The target is an endonuclease domain-containing protein from Nostocales, possibly just one domain of it: MHQNFCWLFTQTDANSDFEREVLQEIYQRGYKLPDTAQELITEANCKPDFVYKEDAIAIFCDGSVHDSAEQKKQDQIERDNLRYNAGYQILTLRYDKNWREQLKVLGSL

The starting design is an 81-residue minibinder: NGLPGETEEERRERKRELRKRKRRYVSTKIRQIARIKARLAELARRGLSGSEEAEILRALLAFVQAQLADLLEYFARALAQ

Predicted starting complex, target first:
Amino acid sequence: MHQNFCWLFTQTDANSDFEREVLQEIYQRGYKLPDTAQELITEANCKPDFVYKEDAIAIFCDGSVHDSAEQKKQDQIERDNLRYNAGYQILTLRYDKNWREQLKVLGSL
Amino acid sequence: NGLPGETEEERRERKRELRKRKRRYVSTKIRQIARIKARLAELARRGLSGSEEAEILRALLAFVQAQLADLLEYFARALAQ
Repeated sequence: MHQNFCWLFTQTDANSDFEREVLQEIYQRGYKLPDTAQELITEANCKPDFVYKEDAIAIFCDGSVHDSAEQKKQDQIERDNLRYNAGYQILTLRYDKNWREQLKVLGSL
Repeated sequence: NGLPGETEEERRERKRELRKRKRRYVSTKIRQIARIKARLAELARRGLSGSEEAEILRALLAFVQAQLADLLEYFARALAQ
């Protein structure tokens, strides 16, 4: 049993099938697992779905609720704050795009 | 030049912080890019440019290079205000 995976899975948003699917895919590929899930980055006042702390990568798993113009505006503000005020690299995975191909960036972390 | 309601002192402090962040974040990306390129060159010397590891590293390189480009554009615009 992989203890880090099980712990991370319990930290994900239980109402987000997509977020959990992404974590399962990272695990199945044998990639390094994120350090945290749903943890507040106080410097940016933002909760990325997953964070790789050493690599400064924050992952957002955007389901259909992120399709509204109002949510997109809020997302842009928050992610720009992470990017430019906290120095994180942002990987945005969308449920309706080829997110499985995008995950390759994590394969050599 | 300057934000609405911003004093000259506030503008100087804001730009000083922006330059400090730019130096830190950009240098981190430059170092990361150099490490990825060195690893790719190693794989190429071994005839492994077509390997899965090389594919993954090229994807990461493109990701980091795009992030660096975004950082440079942002700081150029922010410092121009």

The site centres on target strands carrying Ile57 and Gln89 to Leu91. On one side lie the target's Tyr84 to Gly87, where a helix ends, and on the other its C-terminal stretch, Val105 to Leu109. The binder lays two helices across this surface. All structures and binding effects here are computed predictions, not experimental findings.

## Round 1: position 71

We begin with glutamine in place of the binder's Leu71, which rests against the target's Tyr84 from the second helix. Predicted binding is much weaker, and the starting sequence remains the working design. The variant cannot be placed reliably, perhaps because a polar amide covers the aromatic ring less well than leucine.

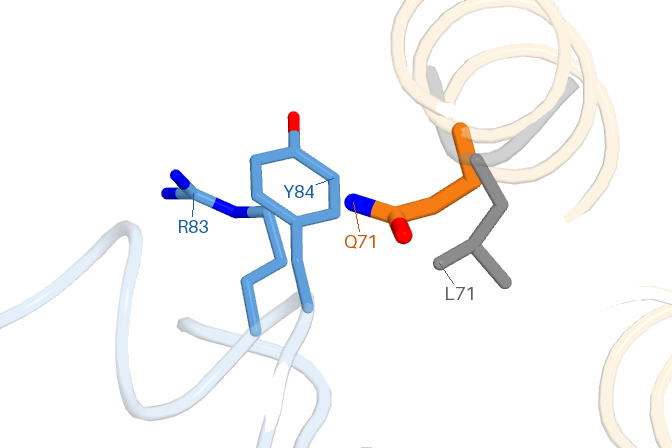
Glutamine (orange) in place of Leu71 (gray), overlaid on the earlier pose, with target Arg83 and Tyr84 in blue. These views use one predicted model apiece and draw its polar contacts as dashes; the text goes by what most predictions agree on, which may be fewer bonds.

## Round 2: position 25

On the first helix, phenylalanine goes in place of Tyr25, which hydrogen-bonds to the backbone of the target's Asn85 and lies against Ala86 and Gly87. Predicted binding is improved, and this becomes the working design. The ring now packs against all three residues without the hydrogen bond, suggesting that close fit matters more here than the hydroxyl.

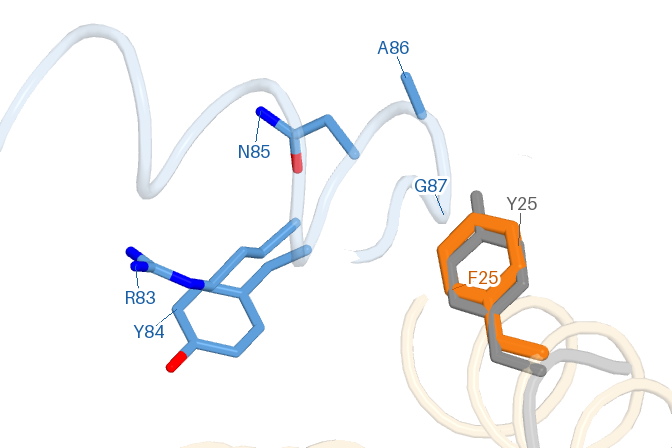
Phenylalanine in place of Tyr25, beside target Arg83 to Gly87.

## Round 3: position 21

A turn earlier comes phenylalanine in place of Arg21, which hydrogen-bonds to the target's Asn85 and Tyr84 backbone. The variant comes out far behind in the prediction, so arginine stays. No dependable pose emerges. Arginine probably suits the exposed oxygens at this helix end, to which phenylalanine cannot donate hydrogen bonds.

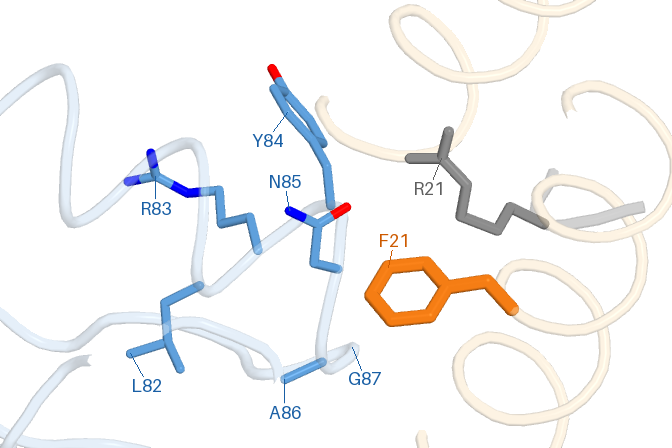
Phenylalanine in place of Arg21, with target Leu82 to Gly87.

## Round 4: positions 28 and 64

This round pairs phenylalanine in place of Thr28, which has no steady target contact, with tyrosine in place of Val64, which grazes the target's Gln89. The result is expected to be a stronger binder, and both changes are kept.

Phe28 lies against the target's Asp55 and Ala56, while Tyr64 makes only glancing contacts. The binder's Lys29 now hydrogen-bonds to target Gln89, and its Gln32 switches from that residue to the Asp55 backbone. The added aromatic packing plausibly helps, though neither change is tested alone.

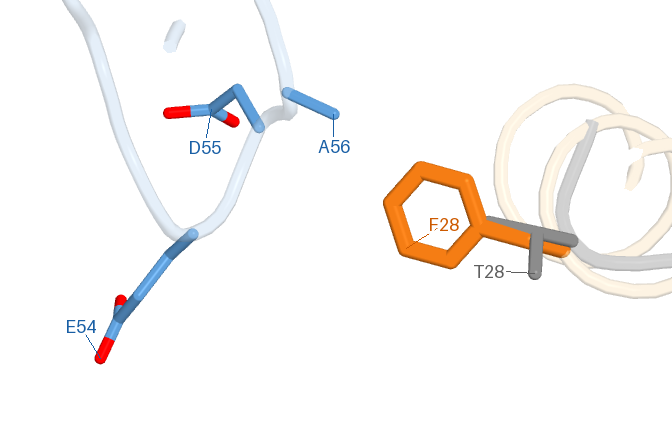
Phenylalanine in place of Thr28, with target Glu54, Asp55 and Ala56.

## Round 5: position 27

Next is glycine in place of Ser27, a first-helix residue with no lasting target contact. Predicted binding is essentially unchanged, and serine stays. Glycine makes no steady contact either, and its usual cost to a helix does not show.

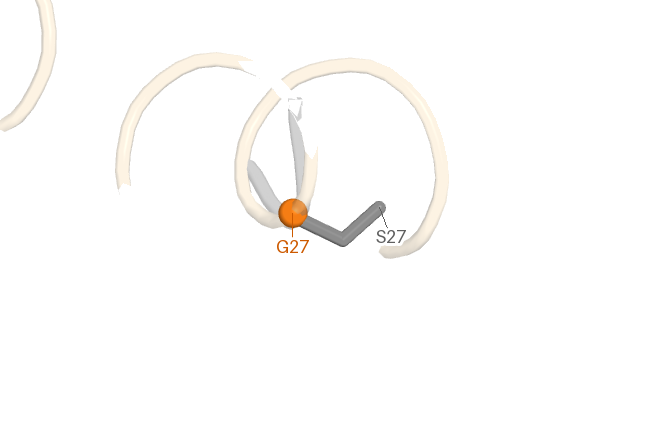
Glycine in place of Ser27, with no target residue close enough to draw.

## Round 6: positions 57, 63 and 67

The second helix takes tyrosine in place of Leu57, glutamate in place of Phe63 and threonine in place of Gln67. Leu57 touches target Ser108, and Gln67 target Gln89. Phe63 covers the target's Ile57, Gln89, Leu91 and Val105, with a backbone hydrogen bond to Gln89. Predicted affinity is much lower, and all three changes are dropped.

The binder shifts. Tyr57 keeps the old contact and Thr67 hydrogen-bonds to target Gln89, but Glu63 hardly reaches the surface. A charge facing this largely nonpolar patch is the likeliest problem, though it is not isolated.

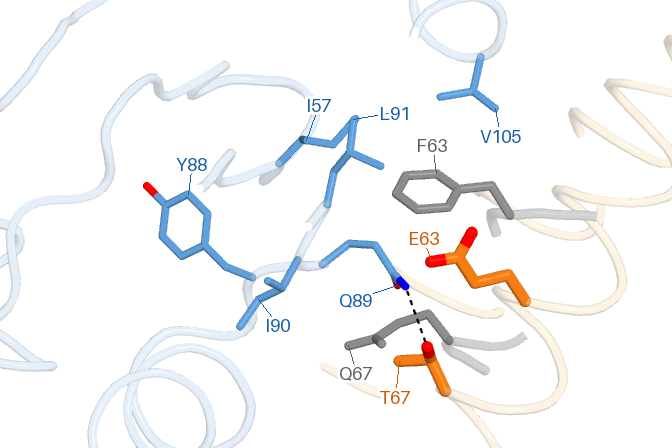
Glutamate in place of Phe63 and threonine in place of Gln67, with target Ile57, Tyr88 to Leu91 and Val105.

## Round 7: position 56

Here asparagine goes in place of the binder's Ile56, which leans on the target's Gly107 and Ser108. The two designs come out about level in the prediction, so isoleucine stays for now. Asn56 keeps the Gly107 contact, and the binder's Glu55 and Ala59 meet target Lys104. However, three first-helix residues lose their hydrogen bonds, and Glu55 nears the target's like-charged Glu101. The gains and losses may cancel.

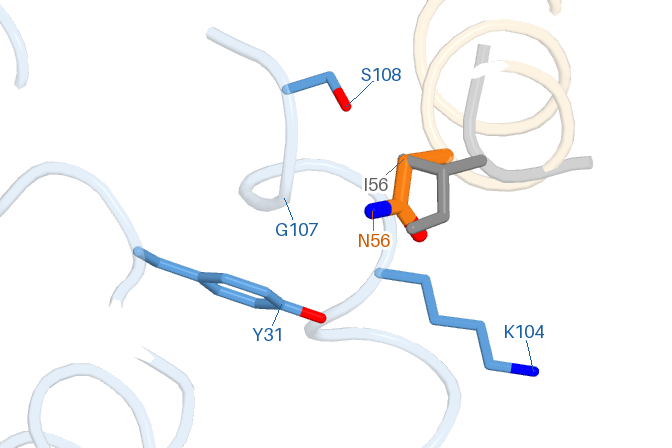
Asparagine in place of Ile56, with target Tyr31, Lys104, Gly107 and Ser108.

## Round 8: positions 25 and 60

Leucine in place of Phe25 comes with phenylalanine in place of Leu60. The old ring spans the target's Tyr84 to Gly87, and Leu60 sits against target Leu109. Predicted binding is sharply reduced, and neither change is kept. With no trustworthy pose, contacts cannot tell us why. Leucine may cover the helix end poorly, or the new ring may crowd Leu109.

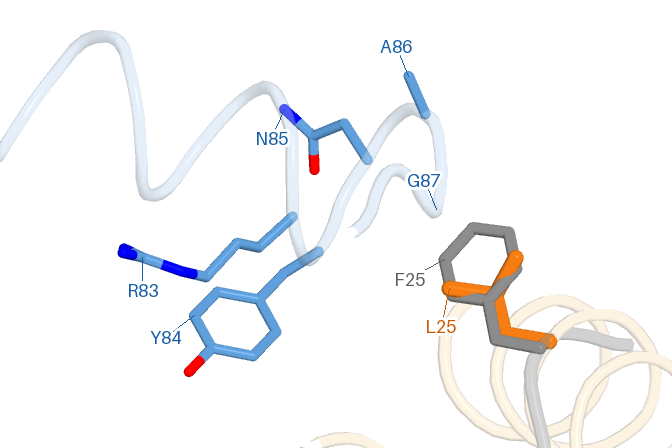
Leucine in place of Phe25, beside target Arg83 to Gly87.

## Round 9: positions 29 and 39

The first helix takes serine in place of Lys29 and aspartate in place of Arg39. The old residues hydrogen-bond to the target's Gln89 and Ser108 backbone, respectively. This is expected to be a much weaker binder, and the working design stands. Neither new residue holds a contact, the pose moves, and the binder's Gln32 and Phe63 also lose hydrogen bonds. Both replacements are probably too short to bridge the gap.

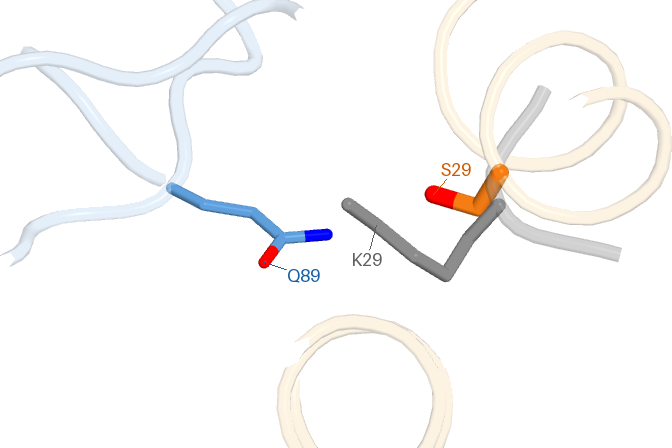
Serine in place of Lys29, with target Gln89.

## Round 10: positions 32, 64 and 70

Now we have tyrosine in place of Gln32, lysine in place of Tyr64 and leucine in place of Asp70. Gln32 hydrogen-bonds to the target's Asp55 backbone and Asp70 to its Tyr84, while Tyr64 brushes its Asp55, Ile57, Gln89 and Leu109. Predicted binding is far weaker, and the set is discarded. The binder's placement is uncertain. Losing the polar links could be responsible, but the three effects cannot be separated.

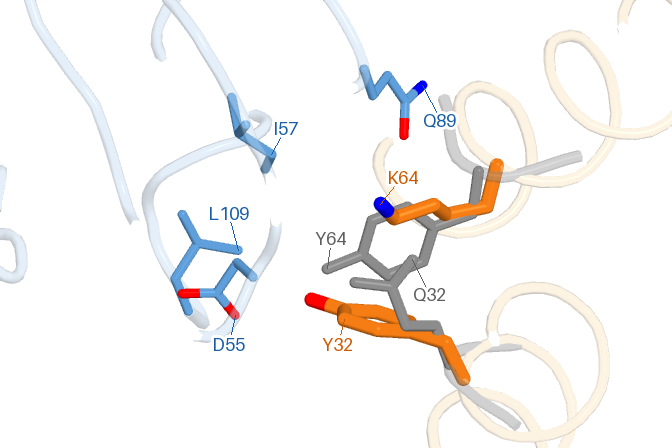
Tyrosine in place of Gln32 and lysine in place of Tyr64, overlaid on the earlier pose, with target Asp55, Ile57, Gln89 and Leu109.

## Round 11: position 63

Isoleucine goes in place of Phe63, the ring over the target's Ile57, Gln89, Leu91 and Val105. Predicted affinity is about the same, and phenylalanine is retained. Ile63 reaches only Gln89 and Val105, and the binder's Ile56 also moves onto Val105. A smaller hydrophobic side chain apparently suffices.

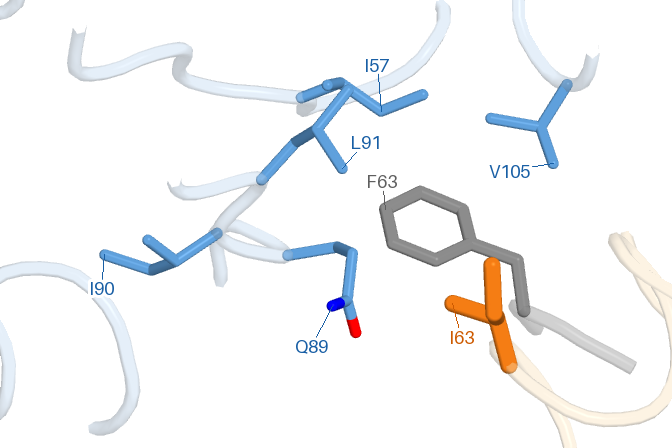
Isoleucine in place of Phe63, with target Ile57, Gln89 to Leu91 and Val105.

## Round 12: positions 60, 63 and 64

This round puts lysine in place of Leu60, arginine in place of Phe63 and valine in place of Tyr64. Leu60 meets target Leu109, Phe63 covers the central patch, and Tyr64 skims its edge. The variant falls far behind in the prediction and is set aside. Lys60 only grazes the target's Ser108 and Leu109, Arg63 keeps just its Val105, and Val64 has no steady partner. Charged side chains probably suit this greasy surface poorly, although the lost tyrosine may contribute.

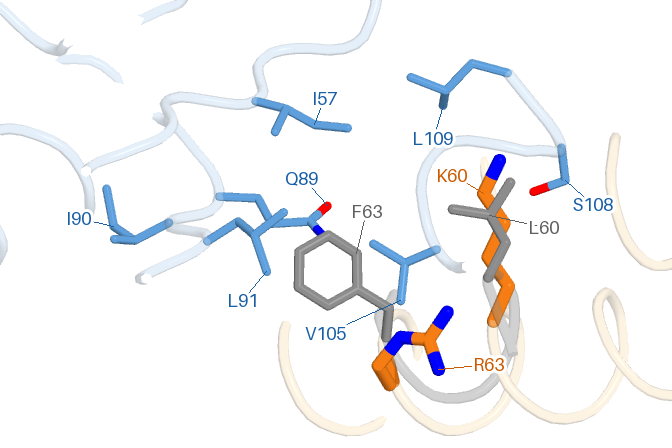
Arginine in place of Phe63 and lysine in place of Leu60, with target residues including Ile57, Gln89, Val105 and Leu109.

## Round 13: positions 56 and 63

Histidine in place of Ile56, which touches the target's Gly107 and Ser108, accompanies tyrosine in place of Phe63 over the central patch. Predicted binding is greatly reduced, so neither is carried forward. There is no reliable pose to inspect. Since position 56 tolerates asparagine, a buried hydroxyl at 63 is a reasonable suspect, but histidine cannot be cleared.

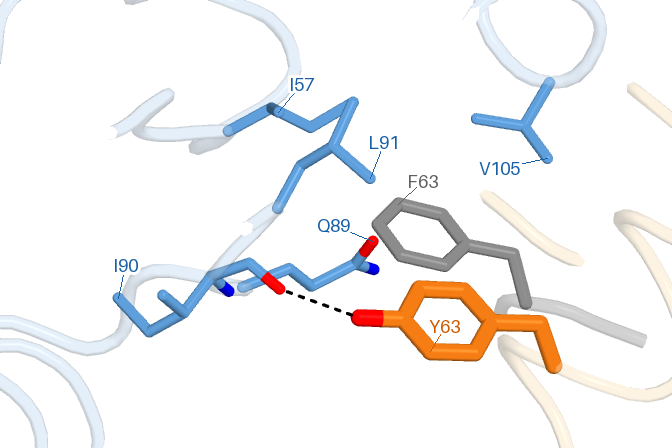
Tyrosine in place of Phe63, with target Ile57, Gln89 to Leu91 and Val105.

## Round 14: positions 29, 48 and 56

The changes are tyrosine in place of Lys29, alanine in place of Leu48 and asparagine in place of Ile56. Lys29 hydrogen-bonds to target Gln89, Leu48 sits in a loop without steady target contact, and Ile56 touches target Gly107 and Ser108. Predicted affinity is higher, and all three enter the working design.

Tyr29 packs against target Gln89 and hydrogen-bonds to the backbone at Gly87 and Gln89. Asn56 rests on target Lys104 and Gly107. The binder's Tyr64 takes over from Gln32 in bonding to the target's Asp55 backbone, while binder Arg39 loses its hydrogen bond. Tyr29 seems the likeliest contributor, as Asn56 alone makes little difference, but it is never tested separately.

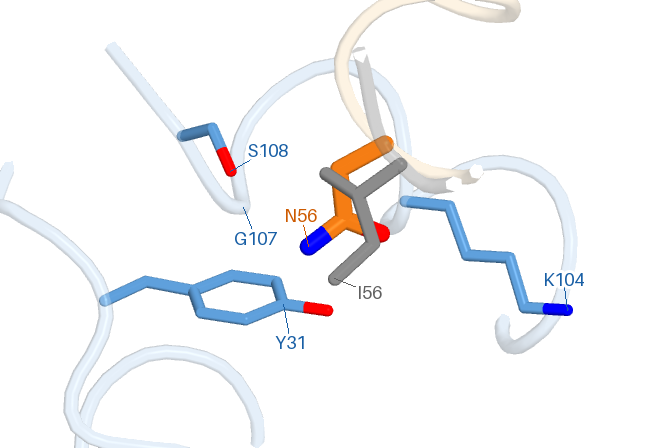
Asparagine in place of Ile56, near target Tyr31, Lys104, Gly107 and Ser108.

## Round 15: positions 56 and 64

Arginine goes in place of Asn56, which touches target Lys104 and Gly107, and valine in place of Tyr64, which bonds to the target's Asp55 backbone and lies against its Ile57. Predicted binding is weaker, and both changes are dropped. Arg56 reaches the target's Tyr31 and hydrogen-bonds to its Ser108 and Gly107 backbone, but Val64 merely brushes target Gln89. Losing the tyrosine's contacts may outweigh what arginine adds.

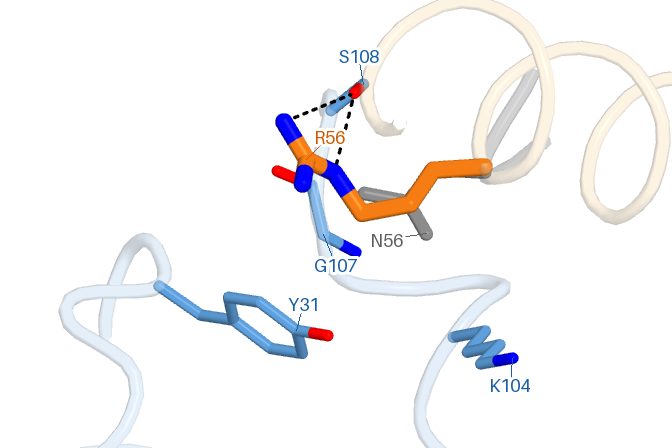
Arginine in place of Asn56, with target Tyr31, Lys104, Gly107 and Ser108.

## Round 16: positions 60 and 67

Isoleucine in place of Leu60 is paired with serine in place of Gln67. Leu60 touches target Leu109, while Gln67 lies on target Gln89 and hydrogen-bonds to the target's Arg83 side chain and the Arg83 and Tyr88 backbone. The pair comes out behind in the prediction and is not kept. Ile60 adds a contact with target Val105, which binder Phe63 loses. Ser67 bonds to Gln89 but is probably too short to sustain glutamine's network.

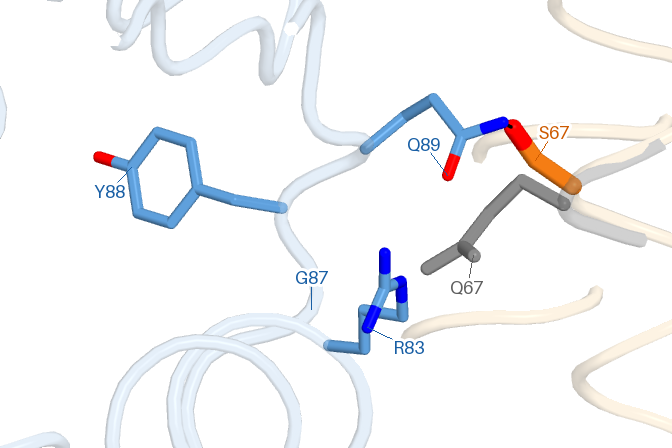
Serine in place of Gln67, with target Arg83, Gly87, Tyr88 and Gln89.

## What the predictions favor

The best design is that of round 14, with a confidently modelled interface and much stronger predicted binding than the start: NGLPGETEEERRERKRELRKRKRRFVSFYIRQIARIKARLAELARRGASGSEEAENLRALLAFYQAQLADLLEYFARALAQ

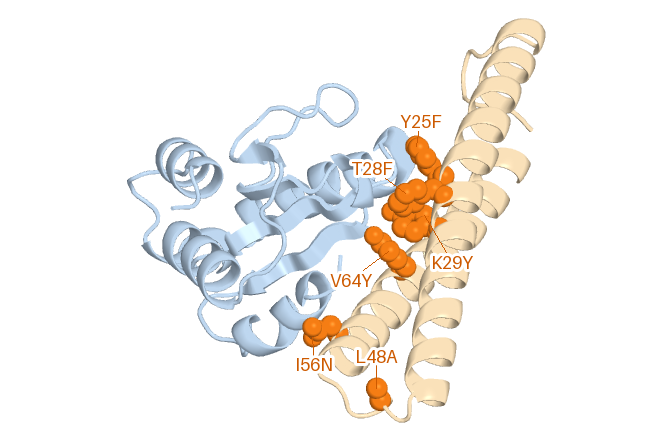
The final complex, with the target pale blue, the binder pale orange and side chains that differ from the start as orange spheres.

At the centre, the predictions favor nonpolar binder residues: leucine at 60 against target Leu109, and phenylalanine at 63 over the strands and target Val105, with isoleucine about as good at 63. The binder's Leu71 and Tyr74 cover target Tyr84.

Around that core they favor aromatic rings, with phenylalanine at 25 and 28 for packing and tyrosine at 29 and 64 for bonding to the target's backbone. Of these gains, only that at 25 is isolated. Long polar side chains serve the target's helix end, where the binder's Arg21 meets Asn85 and its Gln67 and Asp70 meet Arg83. Binder position 56 accepts isoleucine or asparagine.

The predictions argue most directly against glutamine at 71 and phenylalanine at 21. Combined changes also caution against charge at 60 or 63, a hydroxyl on the ring at 63, and short side chains at 29, 64 or 67.